# Designing a minibinder against N-acylglucosamine 2-epimerase

The target is N-acylglucosamine 2-epimerase from *Callorhinchus milii*.

Target sequence: CVSHRGFFTCLSQDGSCYDDLKYIWLQGRQVWTYCHLYRNVERFHTPEILNAAIKGGAFLLSHARVSPGSRKCAFVVRRGGAAVKVQRSMFSECFYVLAMDELWRVTGEERYKVRERD

Starting binder: DKYEAYARLYQEADEMIEELAEQLEESDDEDVKEEIRMMIDFFYEIIEFFEYDHDHSERTVVAIARIMRDAVDDFMRENQ

Structure prediction before any mutation:
């Protein structure tokens, strides 16, 4: 089993995760985690966790993709959604797909359903 | 079927990790090496996520595998 420690240590932004910047892969992972907790851990099956996941999902739907219809995701955006960095988009794209799949499994809403083009 | 997609993801991830490991040993550029290490670490994380949860749809698993392969191919092309 691979340690989670190595993954996040390598992907950390040197402790400069600041108020104005949103890293898309971290947002996607947060949504995934909240959905996973909501589905699988009774203590976290609460409206607060679900609402947090849905808010994160709305942000991703609005701002993660570089343009409407594009599979490519930004790596970092500003708090209002303006793209700052697009390099290394694979991390963002994978976590976007995972987050959307979890949101679909939790909500059943078609807007989250993963498509072949994703 | 879904379980075939999982098996293919694991196989393709292993192949991509081997490709990246070869490039890591051949490169003298520290920025390139860092990118390779990050990709390898990410692929291990993805494998672990899917080992813990077999309920992902075939479309999701296939999408992840495609994204990973495209990223490796783009990386190799850009650093030739």
């Amino acid at each position: 089993c691979v340690s989670h420690r190595g993954f996040f240590t390598c992907l950390s932004q040197d402790g400069s995760c600041y108020d104005d910047l949103k890293y898309i892969w971290l947002q996607g992972r947060q949504v995934w985690t909240y959905c996973h907790l909501y589905r699988n851990v009774e203590r976290f099956h609460t409206p607060e966790i679900l609402n947090a996941a849905i808010k994160g999902g709305a942000f991703l739907l609005s701002h993660a993709r570089v343009s409407p219809g594009s599979r490519k995701c930004a790596f970092v955006v500003r708090r209002g959604g303006a793209a700052v960095k697009v390099q290394r988009s694979m991390f963002s794209e994978c976590f976007y797909v995972l987050a959307m799949d979890e949101l679909w499994r939790v909500t059943g809403e078609e807007r989250y359903k993963v498509r072949e083009r994703d | 079927d879904k379980y075939e997609a999982y098996a293919r993801l694991y196989q393709e991830a292993d192949e991509m990790i081997e490709e990246l490991a070869e490039q890591l040993e051949e490169s003298d550029d520290e920025d390139v090496k860092e990118e390779i290490r990050m990709m390898i670490d990410f692929f291990y994380e993805i494998i672990e996520f899917f080992e813990y949860d077999h309920d992902h749809s075939e479309r999701t698993v296939v999408a992840i595998a495609r994204i990973m392969r495209d990223a490796v191919d783009d990386f190799m092309r850009e650093n030739q």

All structures and effects on binding here are estimates from a prediction model, not measurements.

## The hydrophobic patch around target Met90 and Cys94

According to the prediction, the I64W variant binds far worse than the starting design. Ile64, on binder helix 3, rests against target Cys94, Val97 and Leu98. With tryptophan there, the model cannot place the binder reliably, which suggests that the indole ring is too bulky for this spot.

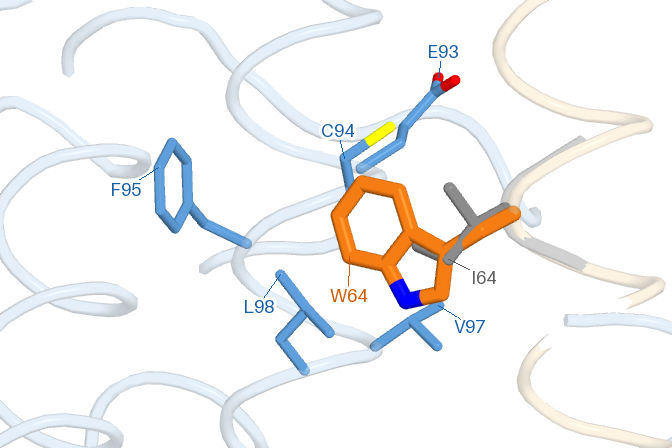
I64W overlaid on the earlier pose near target Cys94, Val97 and Leu98, with the old side chain gray, the new one orange and target residues blue. These views use one predicted model apiece and draw its polar contacts as dashes; the description keeps to bonds found in a majority of the models.

For F42Y, predicted binding goes up, and this becomes the working design. Phe42, on binder helix 2, lies against target Met90, Phe91, Cys94 and Phe95. Tyrosine keeps Met90 and Phe91 but trades the others for Ser89, while binder Ile46 gains Phe91 and Cys94. The hydroxyl may favor the patch's polar edge, leaving room for Ile46.

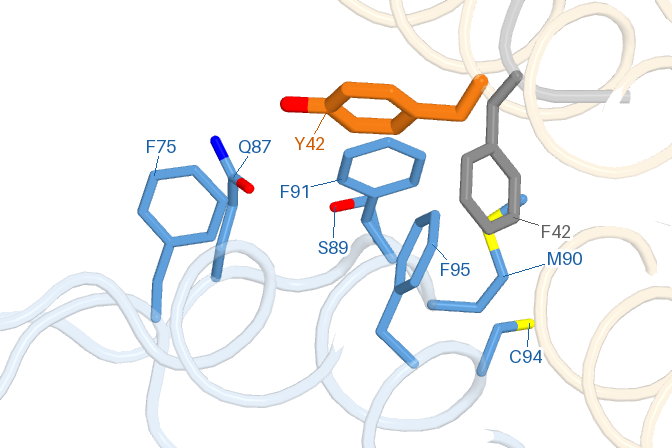
F42Y with target Ser89, Met90, Phe91, Cys94 and Phe95.

Together, F50R, Y52K and I67A sharply reduce predicted binding relative to the working design. Binder position 50 largely withdraws from target Leu98, position 52 leaves Trp32, and Ala67 hardly reaches Met90, Glu93 and Cys94, which isoleucine covered. Lost hydrophobic packing is a likely cause, though no one swap can be singled out.

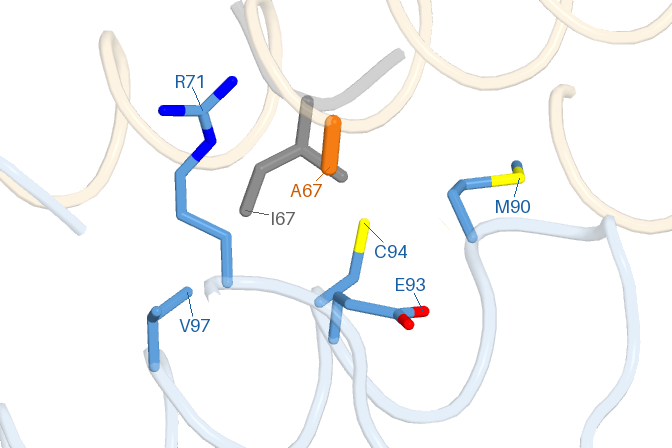
I67A with target Met90, Glu93 and Cys94.

## The edges and center of the helical face

The next variant carries M38S and D70M, and its predicted binding worsens. Binder Met38 only grazes target Gln87 and Ser89, and serine makes no lasting contact. Met70 packs against target Arg71 more than Asp70 does, but gives up a negative charge beside it. Either swap could be responsible.

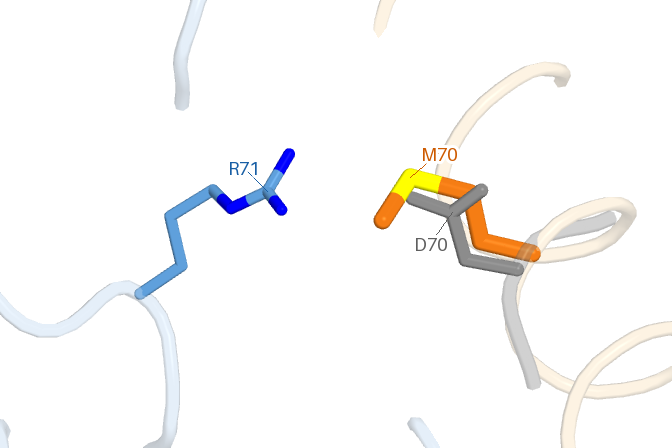
D70M beside target Arg71.

With E35Q, E45D and A63G, the modelled complex seems much more loosely bound. In the working design, binder Glu35 forms a salt bridge with target Arg88, Glu45 lies against Phe91, and Ala63 skims Val97 and Val114. The variant has no dependable pose. Lost charge, shorter reach and a helix-weakening glycine are all possible causes.

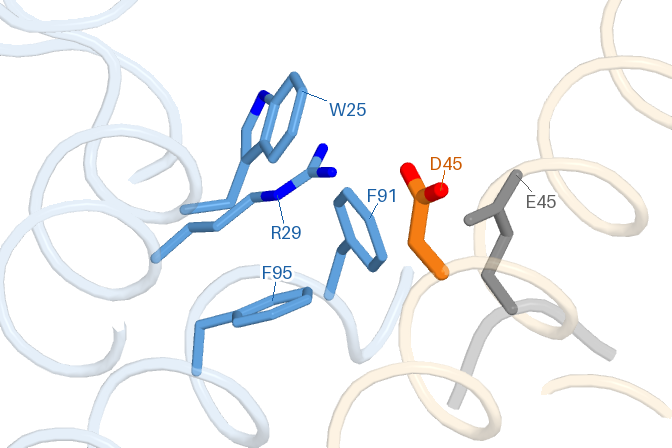
E45D with target Arg29, Phe91 and Phe95.

The variant combining E35M, M39F and Y42W loses predicted strength against the working design. Binder Trp42 meets the same target residues as tyrosine, Ser89, Met90 and Phe91, and Phe39 only brushes Arg88. Met35 cannot keep the salt bridge to Arg88, so the larger rings appear to add little while a charge pair disappears.

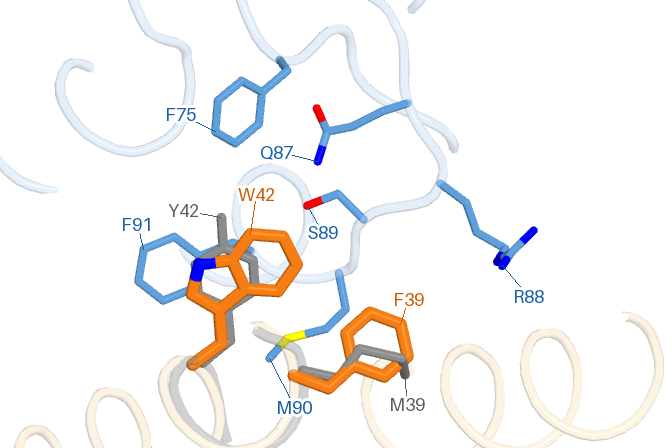
Y42W and M39F with target Arg88, Ser89, Met90 and Phe91.

The prediction has the I64R variant binding far worse than the working design. Binder Ile64 now sits on target Cys94 and Val97, and arginine, like tryptophan, leaves no trustworthy pose. Burying a charge is costly, and both results suggest a site suited to a compact, nonpolar side chain.

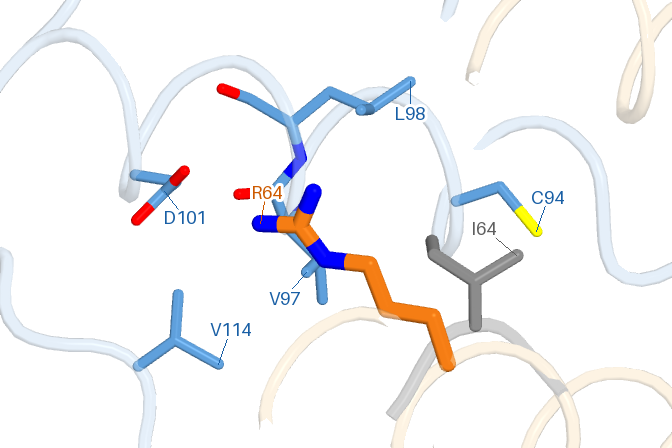
I64R overlaid on the earlier pose near target Cys94, Val97 and Leu98.

For Y42V, M68R and E78D together, predicted binding falls steeply. Beforehand, binder Tyr42 covers target Ser89, Met90 and Phe91, Met68 touches Met90, and Glu78 pairs with Arg88. The variant cannot be placed with confidence. Removing a ring and introducing a charge near Met90 could both disrupt the patch, but their effects are not separated.

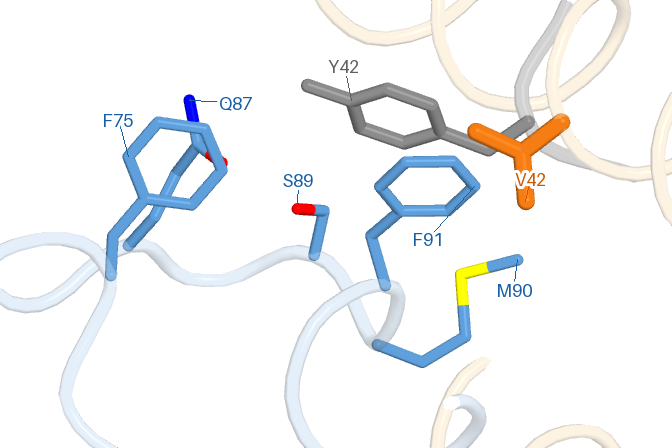
Y42V overlaid on the earlier pose near target Ser89, Met90 and Phe91.

## The binder loop and the end of helix 2

H56Y with R59M improves predicted binding, and both swaps enter the working design. In the binder loop, His56 rests on target Trp32, whereas Tyr56 hydrogen-bonds to it and reaches Leu98, Asp101 and Arg105. Met59 gives up arginine's hydrogen bond to the target's Val114 backbone, but packs against Val114 and Glu116 and removes a positive charge near Lys113. Broader packing and less repulsion may both help.

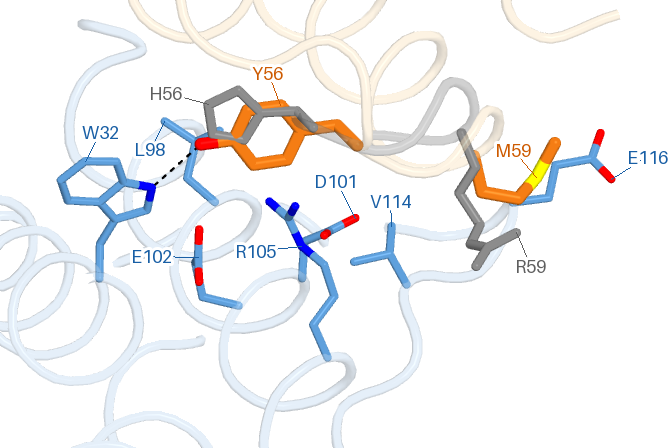
H56Y and R59M with target Trp32, Leu98, Asp101, Arg105, Val114 and Glu116.

When E45F and S57A are made together, predicted binding holds about level, and neither is kept. Binder Phe45 retains target Phe91 and adds Phe95, but loses glutamate's salt bridge to Arg29. Ala57 keeps only its backbone hydrogen bond to target Asp101. The added packing may offset the lost polar contacts.

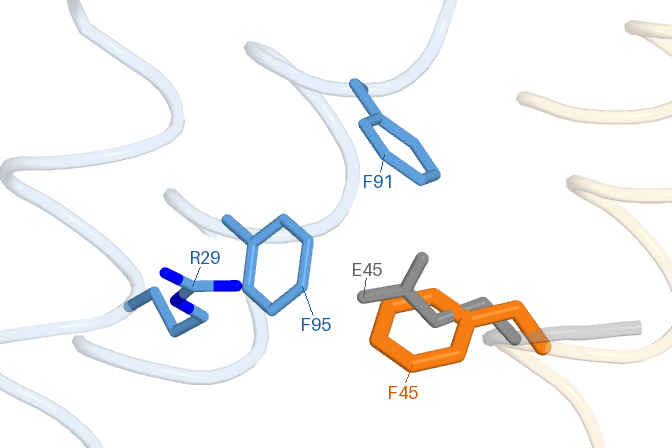
E45F with target Arg29, Phe91 and Phe95.

With E45K and F50W, the predicted complex seems far less tightly bound. Binder Lys45 still touches target Phe91, but replaces the salt bridge to Arg29 with a like charge. Trp50 contacts target Leu98, as phenylalanine does. Since the previous variant tolerates losing that bridge, charge repulsion or the larger ring is the more plausible cause.

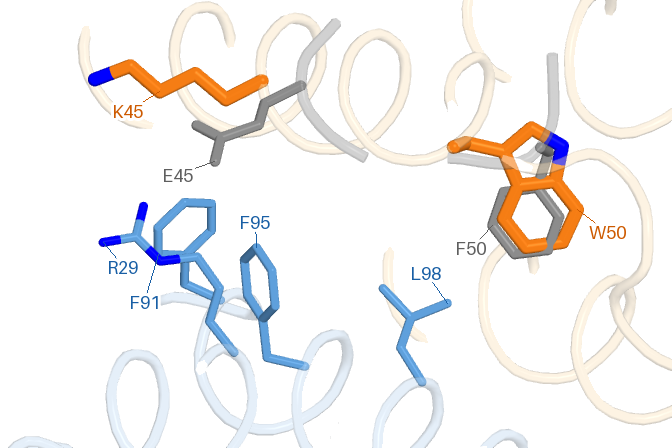
E45K and F50W with target Arg29, Phe91 and Leu98.

The F49M variant makes a weaker predicted interaction than the working design. Both binder side chains touch target Trp32, Phe95 and Leu98, although binder Ile46 loses Phe95 in the variant. A flat, rigid ring probably fills this partly aromatic surface better than a flexible chain.

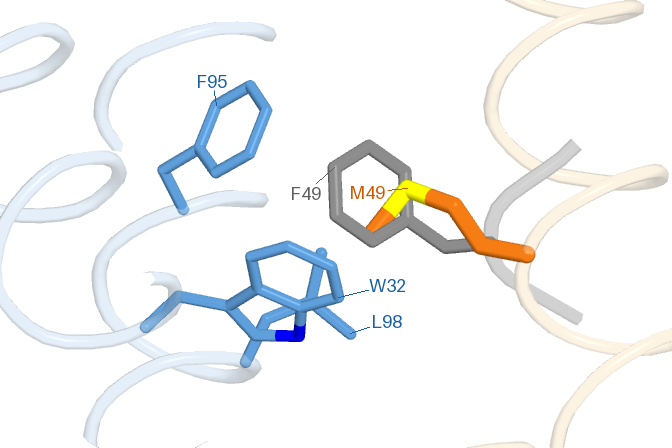
F49M with target Trp32, Phe95 and Leu98.

According to the model, the variant with D53Q and A71F binds worse than the working design. Binder Asp53 forms salt bridges with target Arg39 and Arg105, while Gln53 hydrogen-bonds to His36 and Glu102 instead. Phe71 extends from target Met90 to Arg88 and Ser89, and binder Glu78 stops packing on Arg88. Lost charge pairing or crowding could explain the decline.

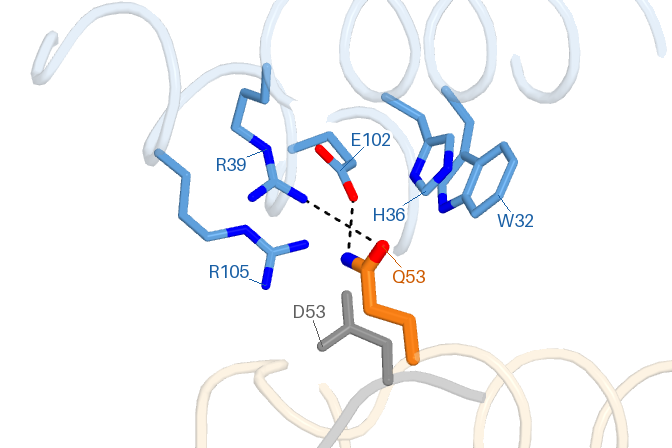
D53Q with target His36, Arg39, Glu102 and Arg105.

For F49W with E78P, predicted binding stays about the same, and the working design stands. Binder Trp49 keeps target Trp32, Phe95 and Leu98, consistent with a preference for a ring there. Pro78 loses the salt bridge to target Arg88, and binder Asp53 loses its bridges too, so these charge pairs appear dispensable in this setting.

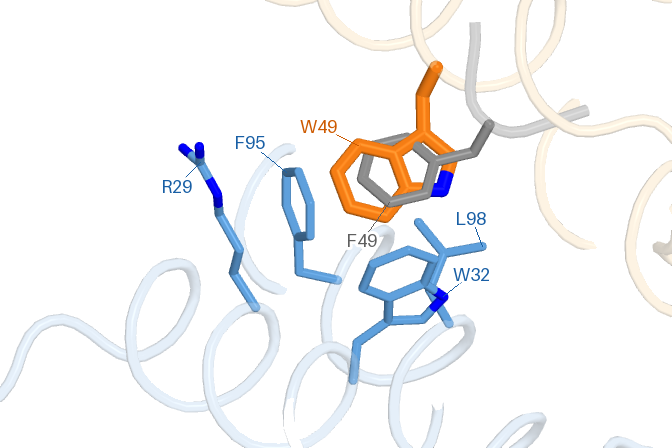
F49W with target Trp32, Phe95 and Leu98.

## From target Phe91 out to the flanking arginines

The combination of Y42F, I46V and T60A reduces predicted binding. Binder Phe42 regains target Cys94 and Phe95, but the shorter Val46 loses isoleucine's hold on Phe91, Cys94 and Phe95. Ala60 lacks threonine's hydrogen bond to target Asp101. The result agrees with the earlier preference for Tyr42, though the other swaps may contribute.

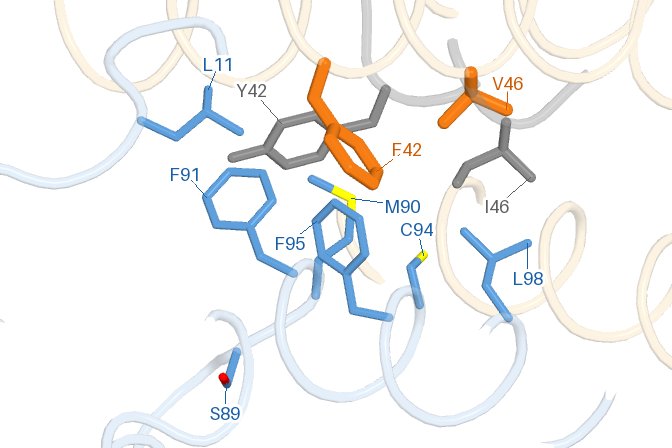
Y42F and I46V with target Met90, Phe91, Cys94 and Phe95.

With F43G, D55Y and R66E, predicted binding improves, and all are carried forward. Binder Asp55 scarcely reaches target Arg105, whereas Tyr55 lies against His36, Arg39, Glu102 and Arg105, with hydrogen bonds to all but His36. Arg66 sits near target Arg71, a like charge, while Glu66 forms salt bridges with Arg71 and Arg117. Gly43 gives up most of phenylalanine's contact with target Met90, which binder Met16 now touches, and binder Asp53 loses its salt bridges. The tyrosine and the charge reversal plausibly outweigh these losses, but neither is tested alone.

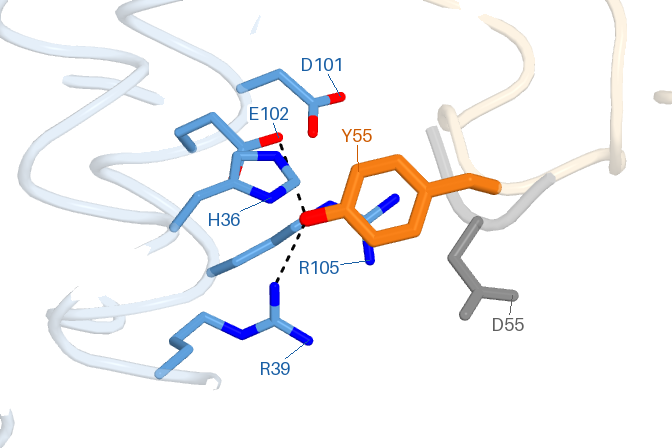
D55Y with target His36, Arg39, Glu102 and Arg105.

## What the target asks of a binder

The best design carries F42Y, F43G, D55Y, H56Y, R59M and R66E. It has a confidently modelled interface and is predicted to bind far better than the starting design.

Final binder: DKYEAYARLYQEADEMIEELAEQLEESDDEDVKEEIRMMIDYGYEIIEFFEYDHYYSEMTVVAIAEIMRDAVDDFMRENQ

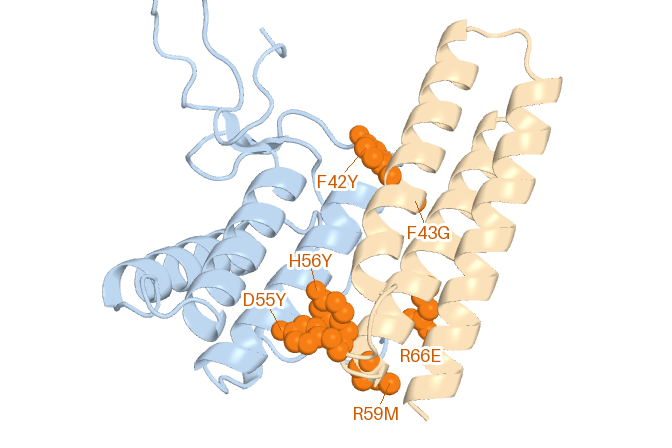
The final complex, with the target pale blue, the binder pale orange and side chains that differ from the start as orange spheres.

The predictions favor close hydrophobic coverage of target Met90, Phe91, Cys94, Phe95, Val97 and Leu98. Single swaps give the clearest evidence: binder position 42 prefers tyrosine to phenylalanine, 49 prefers an aromatic ring to methionine, and 64 prefers isoleucine to tryptophan or arginine. Combined swaps also support keeping binder Ile46, Phe50, Ile67 and Met68.

Around this center, the predictions favor side chains that both pack and hydrogen-bond: binder Tyr55 near target Arg39 and Glu102, Tyr56 at Trp32, and Thr60 at Asp101. Binder Met59 suits target Val114, and Glu66 complements Arg71 and Arg117. These preferences all come from combined swaps and are less certain.

The predictions argue against shrinking the central hydrophobic side chains, adding bulk at binder position 64, and putting positive charge in the patch or beside the target's arginines. Added contacts alone do not ensure better predicted binding, and some outer salt bridges can be lost at little apparent cost.